# Designing an antibody Fv against Cas2

The target is CRISPR-associated endoribonuclease Cas2 1 from Chloroflexus aurantiacus. Its site comprises an arginine-rich helix, the neighbouring strands and an acidic loop. All structures and binding outcomes here come from computation, not measurement.

Target sequence: MFYLISYDISVDQRRLKIAKLLEGYGQRVLESVFECDLELPAYRQLRQKLNRLIKDEEGDRLRIYRLCASCREQIEIIGDGPPPETSQDIYII

Starting Fv: VH: EVQLVESGGGLVQPGGSLRLSCAASGFFSKYAYLNWVRQAPGKGLEWVGQIESKPNNYTTHYAESVKGRFTISRDDSKNSLYLQMNSLKTEDTAVYYCARDKRLFGEEFYWGQGTTVTVSS VL: DIVMTQTPLSLSVTPGQPASISCKSSQSLVDGFGIPQLNWVLQKPGQSPQRLIYEADIRDSGVPDRFSGSGSGTDFTLKISRVEAEDVGVYYCMQSLGPLTFGQGTKLEIK

Folding the sequences together gives this model.
């Protein structure tokens, strides 16, 4: 399953911990956006770890999108950045 | 620690009205989903209704048995959940619990202590 | 409505012995992320309910590891590896995929 994970974390130390956690599961594609290709057990593990770090009462925000296989092939990229790990149809502008 | 405390229960005649409250101590979250669940004497748990979070425009959902008679509301500034019960019937006799689901991933889920509603002549 | 069916409705267990409770749903409880939205709730005598297990197999904080959940889709099981006196009460399965619905409850007693 391909997951796009975007976050907005109010505290710098917590933001760094979340970014380091996500580097173990996927690739940073923007400053606060990761792309992760995960099997369900790994995704469930990641969710639990994220939930322990996120403090919504302090203004933290997190969004997770699951993309279908055909949908992940439709990613358009402008500027510098890594291509999607499993996509073969990449449009760089 | 998070605590939920229900209040407003009591004895009321059929056709009467009551307003239940559920107050939270030590927390608030505009993202929490809030539920009312009831338990008739000697019976199992029955869902009454739910109010969604502020980002979902506080959308409400009701069990068919209470739809049109009960109204759920919340006041996030007071960390409070309400159940307005109108046109009460004897089958509404139960202990009423509030329940809070704070996080998307289900990690924080809490029950209140319950308040008793008795509807009888 | 998602109908939840529990078996058995009553269970009498010698201390230290295992117990097993089954729950079946009228439809799949798997959500759009592939996560089973099945919970186990215990109501001890004279107490309000408390959740033990969520997402079919994840123990809530403070729940002893003798409690384990399993299952997929429509068929779920709660197991207690060694029943203790404090485990007495009524166990409910609860689905959280849609509007909450509960099984009938399983009363666990020590014999």
């Amino acid at each position: 399953m391909f997951y796009l994970i975007s976050y907005d974390i109010s505290v710098d130390q917590r933001r760094l911990k979340i970014a380091k956690l996500l580097e173990g599961y996927g690739q940073r594609v923007l400053e606060s956006v990761f792309e992760c290709d995960l099997e369900l057990p790994a995704y469930r593990q990641l969710r639990q770890k994220l939930n322990r770090l996120i403090k919504d009462e302090e203004g933290d925000r997190l969004r997770i999108y699951r993309l279908c296989a055909s949908c992940r092939e439709q990613i358009e990229i402008i500027g510098d950045g890594p291509p999607p790990e499993t996509s073969q149809d990449i449009y760089i502008i | 620690e998070v605590q939920l405390v229900e209040s407003g229960g009591g004895l009321v005649q059929p056709g009467g009205s009551l307003r239940l409250s559920c107050a939270a101590s030590g927390f608030f979250s505009k993202y929490a989903y809030l539920n009312w669940v009831r338990q008739a004497p000697g019976k199992g748990l029955e869902w009454v209704g739910q109010i969604e979070s502020k980002p979902n425009n506080y959308t409400t959902h009701y069990a068919e048995s209470v739809k049109g008679r009960f109204t759920i509301s919340r006041d996030d500034s007071k960390n409070s959940l309400y159940l307005q019960m109108n046109s009460l019937k004897t089958e509404d006799t139960a202990v009423y619990y509030c329940a809070r689901d704070k996080r998307l991933f289900g990690e924080e889920f809490y029950w209140g202590q319950g308040t008793t509603v008795t509807v009888s002549s | 409505d998602i109908v939840m069916t529990q078996t058995p409705l009553s269970l009498s267990v010698t201390p230290g012995q295992p117990a097993s409770i089954s729950c079946k749903s009228s439809q799949s409880l798997v959500d759009g992320f592939g996560i089973p939205q099945l919970n186990w709730v215990l109501q001890k005598p004279g107490q309000s309910p408390q959740r033990l297990i969520y997402e079919a197999d994840i123990r809530d904080s403070g729940v002893p590891d003798r409690f384990s959940g399993s299952g997929s889709g429509t068929d779920f099981t709660l197991k207690i590896s060694r029943v203790e006196a404090e485990d007495v009460g009524v166990y409910y399965c609860m689905q959280s995929l849609g509007p909450l619905t509960f099984g009938q409850g399983t009363k666990l007693e020590i014999k």

Numbering runs sequentially along each chain rather than by an antibody scheme. Binder residues are labelled heavy or light. Each trial mutates the baseline, meaning the best design so far, and is compared with it.

## CDR-L2 and the helix

In trial 1, bearing light Ile58→Asp, the binder is predicted to bind with about unchanged strength. The isoleucine rests against target Gln48, whereas aspartate hydrogen-bonds to it and forms a salt bridge with target Arg44. The cost of stripping water from these groups may cancel the gain. The baseline stays.

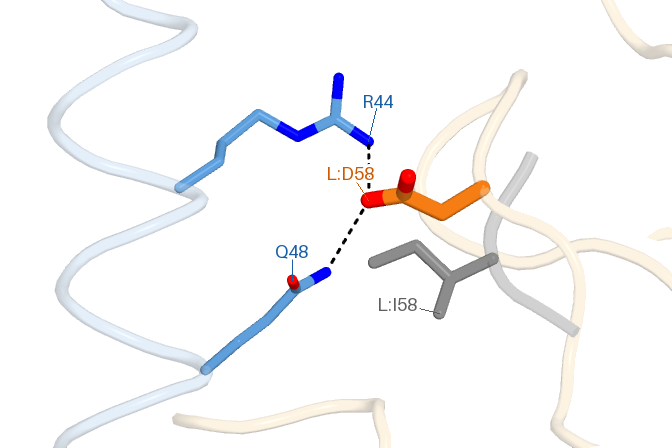
Light Ile58→Asp beside target Arg44 and Gln48, with the old side chain gray, the new one orange and target residues blue. In every panel, a dashed line is a polar contact in that particular model; a bond that most other predictions lack is treated as absent in the text.

For trial 2, the computed best guess is that light Ile58→Glu leaves binding much the same. The longer acid reaches the same partners, and light Tyr54 adds a hydrogen bond to target Gln48. Reach therefore seems not to be the limitation, and isoleucine stays.

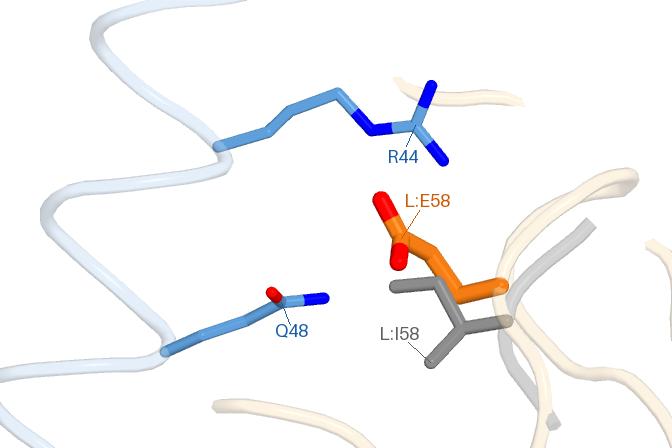
Light Ile58→Glu beside target Arg44 and Gln48.

## CDR-H3 and the surrounding loops

As for trial 3, with heavy Arg103→Val, Phe105→Leu and Glu107→Arg plus light Ile35→Gly, predicted binding ends up worse. Heavy Phe105 lies against target Arg47, Asn51, Leu62 and Ile64, while leucine reaches only Leu50 and Asn51. In CDR-L1, glycine all but loses the isoleucine's contact with target Arg44 and Arg47, and light Phe33 leaves target Tyr43 and Ile64. Heavy 107 still bonds to target Asn51, and heavy 103 has no steady partner either way. Lost nonpolar contact is a plausible cause, and the set is dropped.

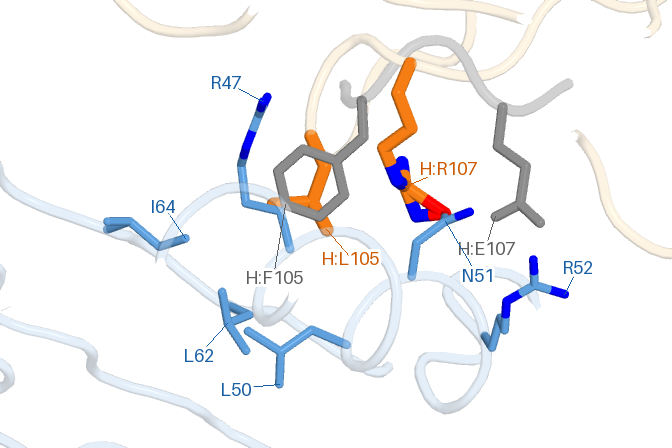
Heavy Phe105→Leu and Glu107→Arg with target Arg47, Leu50, Asn51, Leu62 and Ile64.

Trial 4, heavy Tyr31→Ser, Glu52→Arg, Asn57→Ser and Arg103→Pro, is expected to leave binding about as is. In CDR-H1, heavy Ser31 hydrogen-bonds to target Asp56 where tyrosine leaned on it; the other mutated positions make no steady contact. Losses may offset this, including the salt bridge from heavy Lys102 to target Asp56 and the hydrogen bond from heavy Glu107 to target Asn51. Nothing is kept.

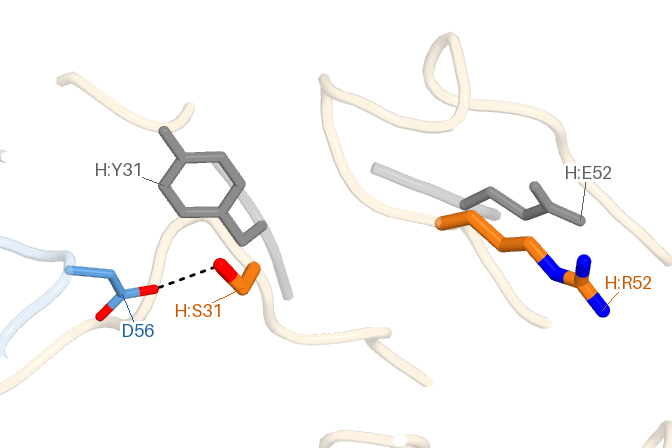
Heavy Tyr31→Ser and Glu52→Arg with target Asp56.

In trial 5, carrying heavy Phe105→Tyr and light Phe33→Gln, Ile35→Trp and Glu55→Tyr, the binder is predicted to bind far less strongly. The original phenylalanines both touch target Ile64, while light Ile35 and Glu55 engage target Arg44 and Arg47. The mutant cannot be placed reliably, so the effects of added polarity, added bulk and lost charge cannot be separated. The baseline stands.

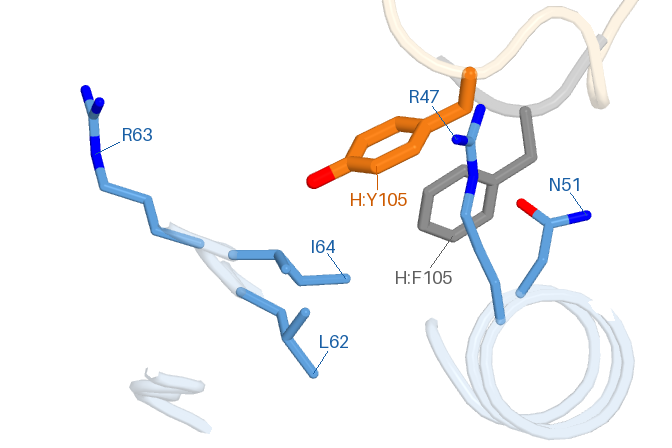
Heavy Phe105→Tyr with target Arg47, Asn51, Leu62 and Ile64.

For trial 6, the prediction is that heavy Ser29→Ala and Glu107→Gln with light Ile58→Ser weaken binding. The original residues contact target Asp56, Asn51 and Gln48, respectively. No dependable arrangement emerges for the mutant, so contacts cannot explain the decline, and the mutations are discarded.

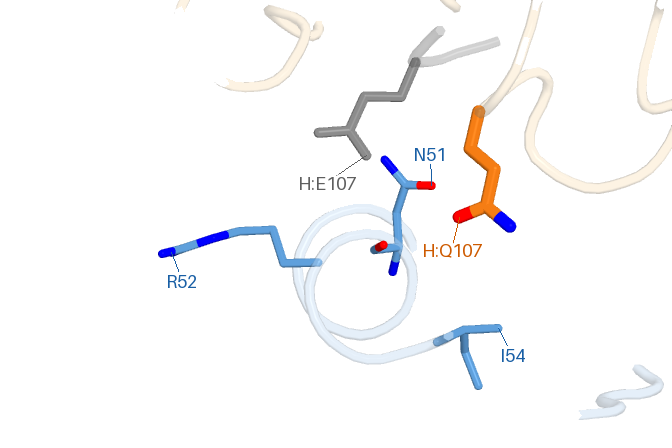
Heavy Glu107→Gln with target Asn51, Arg52 and Ile54.

## CDR-L1 at the strands, heavy loops at the acidic patch

As for trial 7, light Gly34→Asp, the binder ends up with better predicted binding. Glycine only grazes target Leu40 and Arg66. Aspartate sits against that leucine and forms a salt bridge with the arginine, probably supplying a counter-charge the loop lacked. This becomes the baseline.

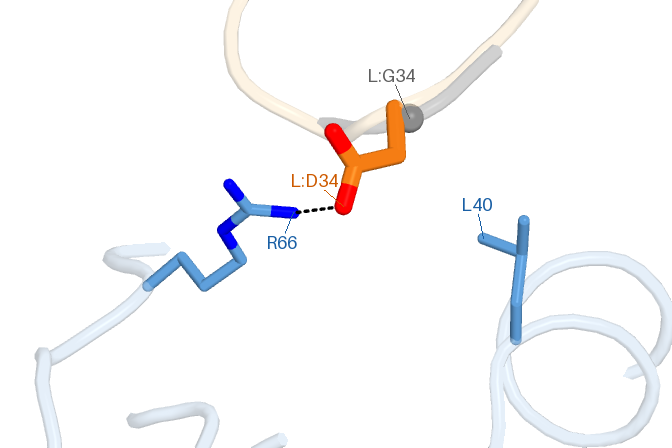
Light Gly34→Asp with target Leu40 and Arg66.

Trial 8, heavy Ser29→Gly, is expected to make little difference to binding. The serine's hydrogen bond to target Asp56 disappears, but heavy Phe27 settles against that residue, perhaps compensating, and contacts along the helix shift. The mutation is not kept.

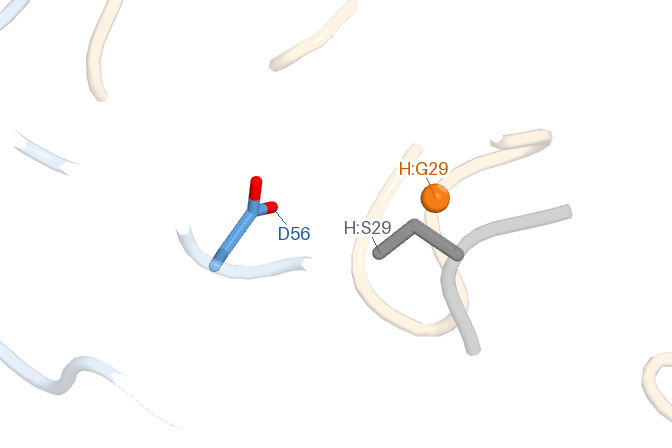
Heavy Ser29→Gly with target Asp56.

In trial 9, bearing light Asp34→Glu, the binder has about the same modelled strength. Glutamate preserves the salt bridge with target Arg66 and the contact with target Leu40, suggesting that charge matters more here than length. Aspartate stays.

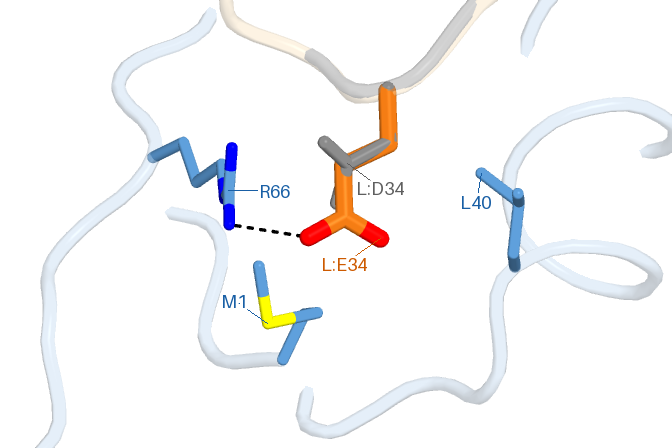
Light Asp34→Glu with target Met1, Leu40 and Arg66.

For trial 10, the computed estimate is that heavy Glu108→Asn with light Asp34→Glu and Ile58→Leu leaves binding roughly unchanged. Heavy 108 gains a hydrogen bond to target Asn51, light 34 stays paired with target Arg66, and light 58 switches from target Gln48 to Arg44. In possible exchange, heavy Ser29 releases target Asp56 and heavy Phe105 leaves target Leu62. The baseline holds.

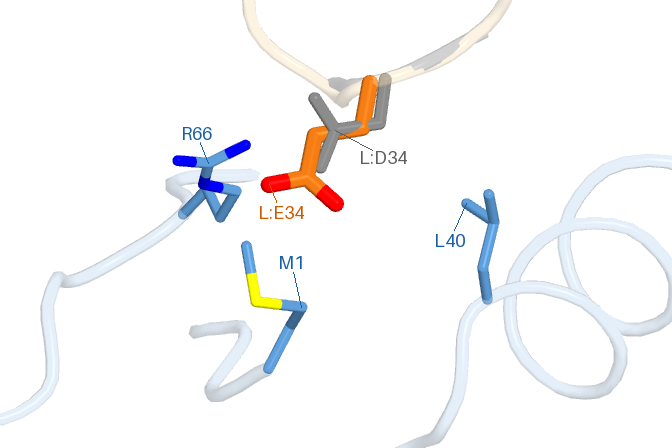
Light Asp34→Glu in trial 10, with target Met1, Leu40 and Arg66.

As for trial 11, heavy Lys102→Asn in CDR-H3, predicted binding ends up about as before. The salt bridge to target Asp56 goes, and asparagine finds no steady partner. That bridge may be dispensable, or a new one between heavy Glu107 and target Arg52 may replace it. Lysine stays.

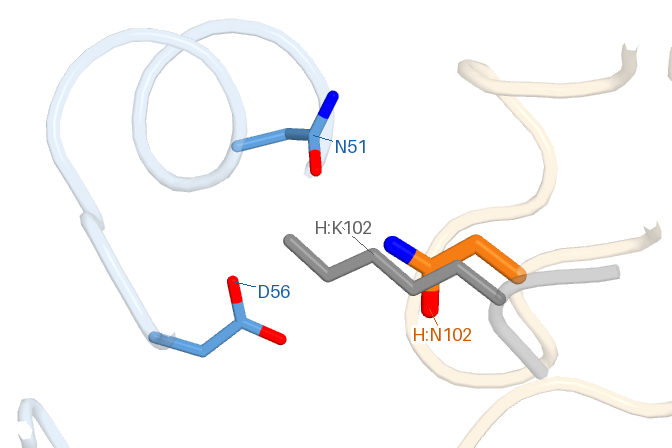
Heavy Lys102→Asn with target Asn51 and Asp56.

Trial 12, heavy Tyr31→Ser and Gly106→Ser with light Asp34→Glu, is expected to improve binding slightly. Heavy Ser31 brushes target Asp56, where this baseline's tyrosine has no steady contact, and heavy 106 remains unengaged. Light 34 keeps its bridge to target Arg66 but leaves Leu40. Elsewhere, heavy Glu108 gains a hydrogen bond to target Asn51, and light Ile58 shifts from target Gln48 to Arg44. No single mutation clearly explains the small gain, and all are carried forward.

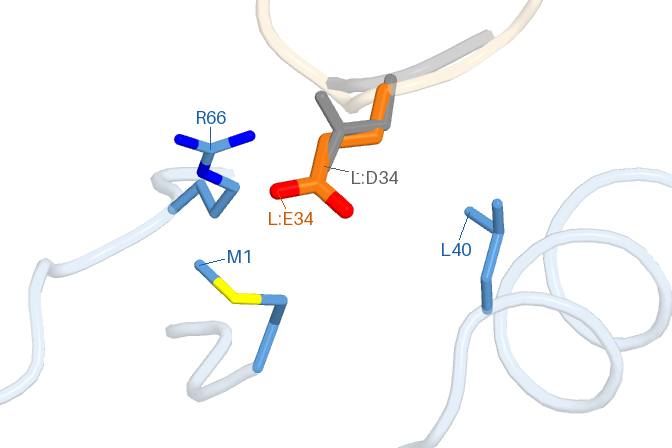
Light Asp34→Glu in trial 12, with target Met1, Leu40 and Arg66.

## Around the helix arginines

In trial 13, bearing light Glu55→Tyr in CDR-L2, the binder is predicted to bind far less strongly. The glutamate forms salt bridges with target Arg44 and Arg47, which a neutral ring cannot do. The mutant has no reliable placement, so lost charge pairing is only an inference. This mutation could by itself account for trial 5, and it is rejected.

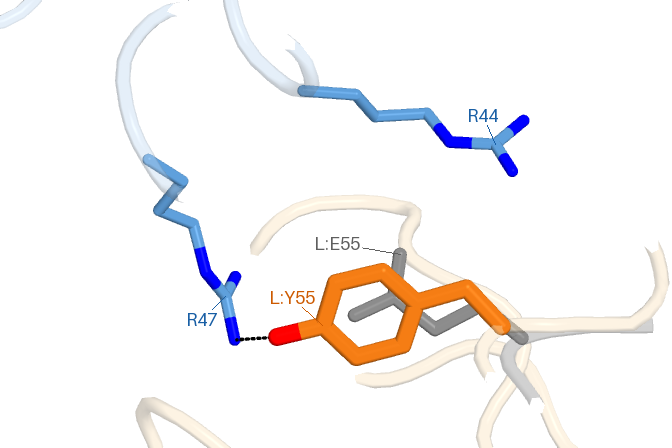
Light Glu55→Tyr with target Arg44 and Arg47.

For trial 14, the prediction is that heavy Ser29→Gly and Lys102→Ile with light Gln37→Arg and Ile58→Leu strengthen binding. Heavy 29 and 102 give up their bonds to target Asp56, which gains backbone hydrogen bonds with heavy Lys30 and Ser31 and contact with heavy Phe27. Light 58 stays against target Arg44. Light 37, previously unengaged, brings a positive charge near target Arg47, normally a liability. A closer CDR-H1 fit may explain the gain, though heavy Ser29→Gly alone is neutral in trial 8. The whole set enters the baseline.

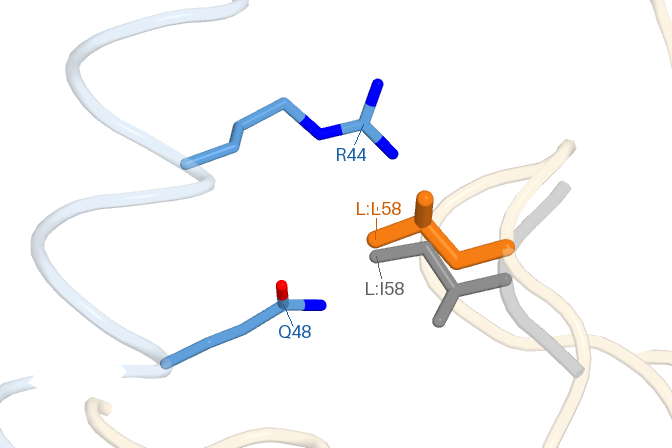
Light Ile58→Leu with target Arg44 and Gln48.

As for trial 15, with heavy Phe27→Tyr, Leu104→Asp and Phe105→Ser plus light Ile35→Met, predicted binding ends up far worse. Heavy Leu104 fits against target Arg47 and Ile64, whereas aspartate only skims Arg47 and Asn51. Serine at heavy 105 loses the ring's contacts with target Arg47, Leu50, Asn51 and Ile54. Heavy Tyr27 and light Met35 retain most earlier contacts, pointing to the loss of the hydrophobic CDR-H3 tip as the likely cause. The set is dropped.

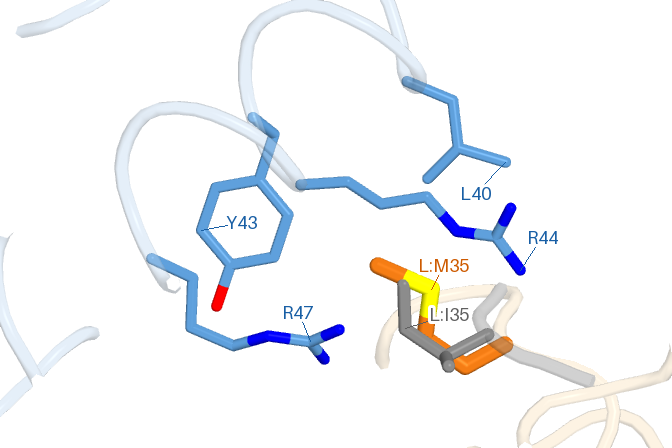
Light Ile35→Met with target Leu40, Tyr43, Arg44 and Arg47.

## The whole interface

The best design comes from trial 14. It carries heavy Ser29→Gly, Tyr31→Ser, Lys102→Ile and Gly106→Ser, with light Gly34→Glu, Gln37→Arg and Ile58→Leu. It is predicted to bind far better than the starting Fv, with moderate confidence in the modelled interface.

Final Fv: VH: EVQLVESGGGLVQPGGSLRLSCAASGFFGKSAYLNWVRQAPGKGLEWVGQIESKPNNYTTHYAESVKGRFTISRDDSKNSLYLQMNSLKTEDTAVYYCARDIRLFSEEFYWGQGTTVTVSS VL: DIVMTQTPLSLSVTPGQPASISCKSSQSLVDGFEIPRLNWVLQKPGQSPQRLIYEADLRDSGVPDRFSGSGSGTDFTLKISRVEAEDVGVYYCMQSLGPLTFGQGTKLEIK

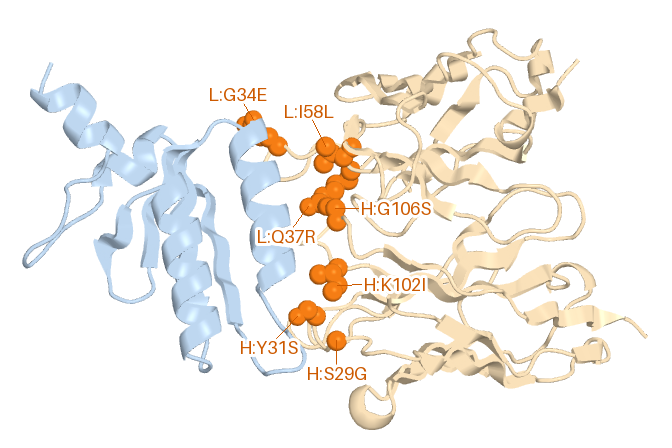
The final complex, with the target pale blue, the binder pale orange and side chains that differ from the start as orange spheres.

The predictions favor acids placed against particular target arginines: glutamate at light 55 for Arg44 and Arg47, supported by light Asp57, and either acid at light 34 for Arg66. An extra acid at light 58 brings no predicted benefit.

They also favor substantial hydrophobic side chains at heavy 104 and 105 and light 33 and 35, covering the helix and adjacent strands, although these positions are only mutated in combinations. Polar side chains at heavy 107 and 108 meet target Asn51. Target Asp56 appears well served by CDR-H1 backbone hydrogen bonds and a serine at heavy 31, without needing a salt bridge.

The changes to avoid, by these predictions, are replacing light Glu55 with a bulky neutral residue and making the hydrophobic positions of CDR-H3 and CDR-L1 small or polar.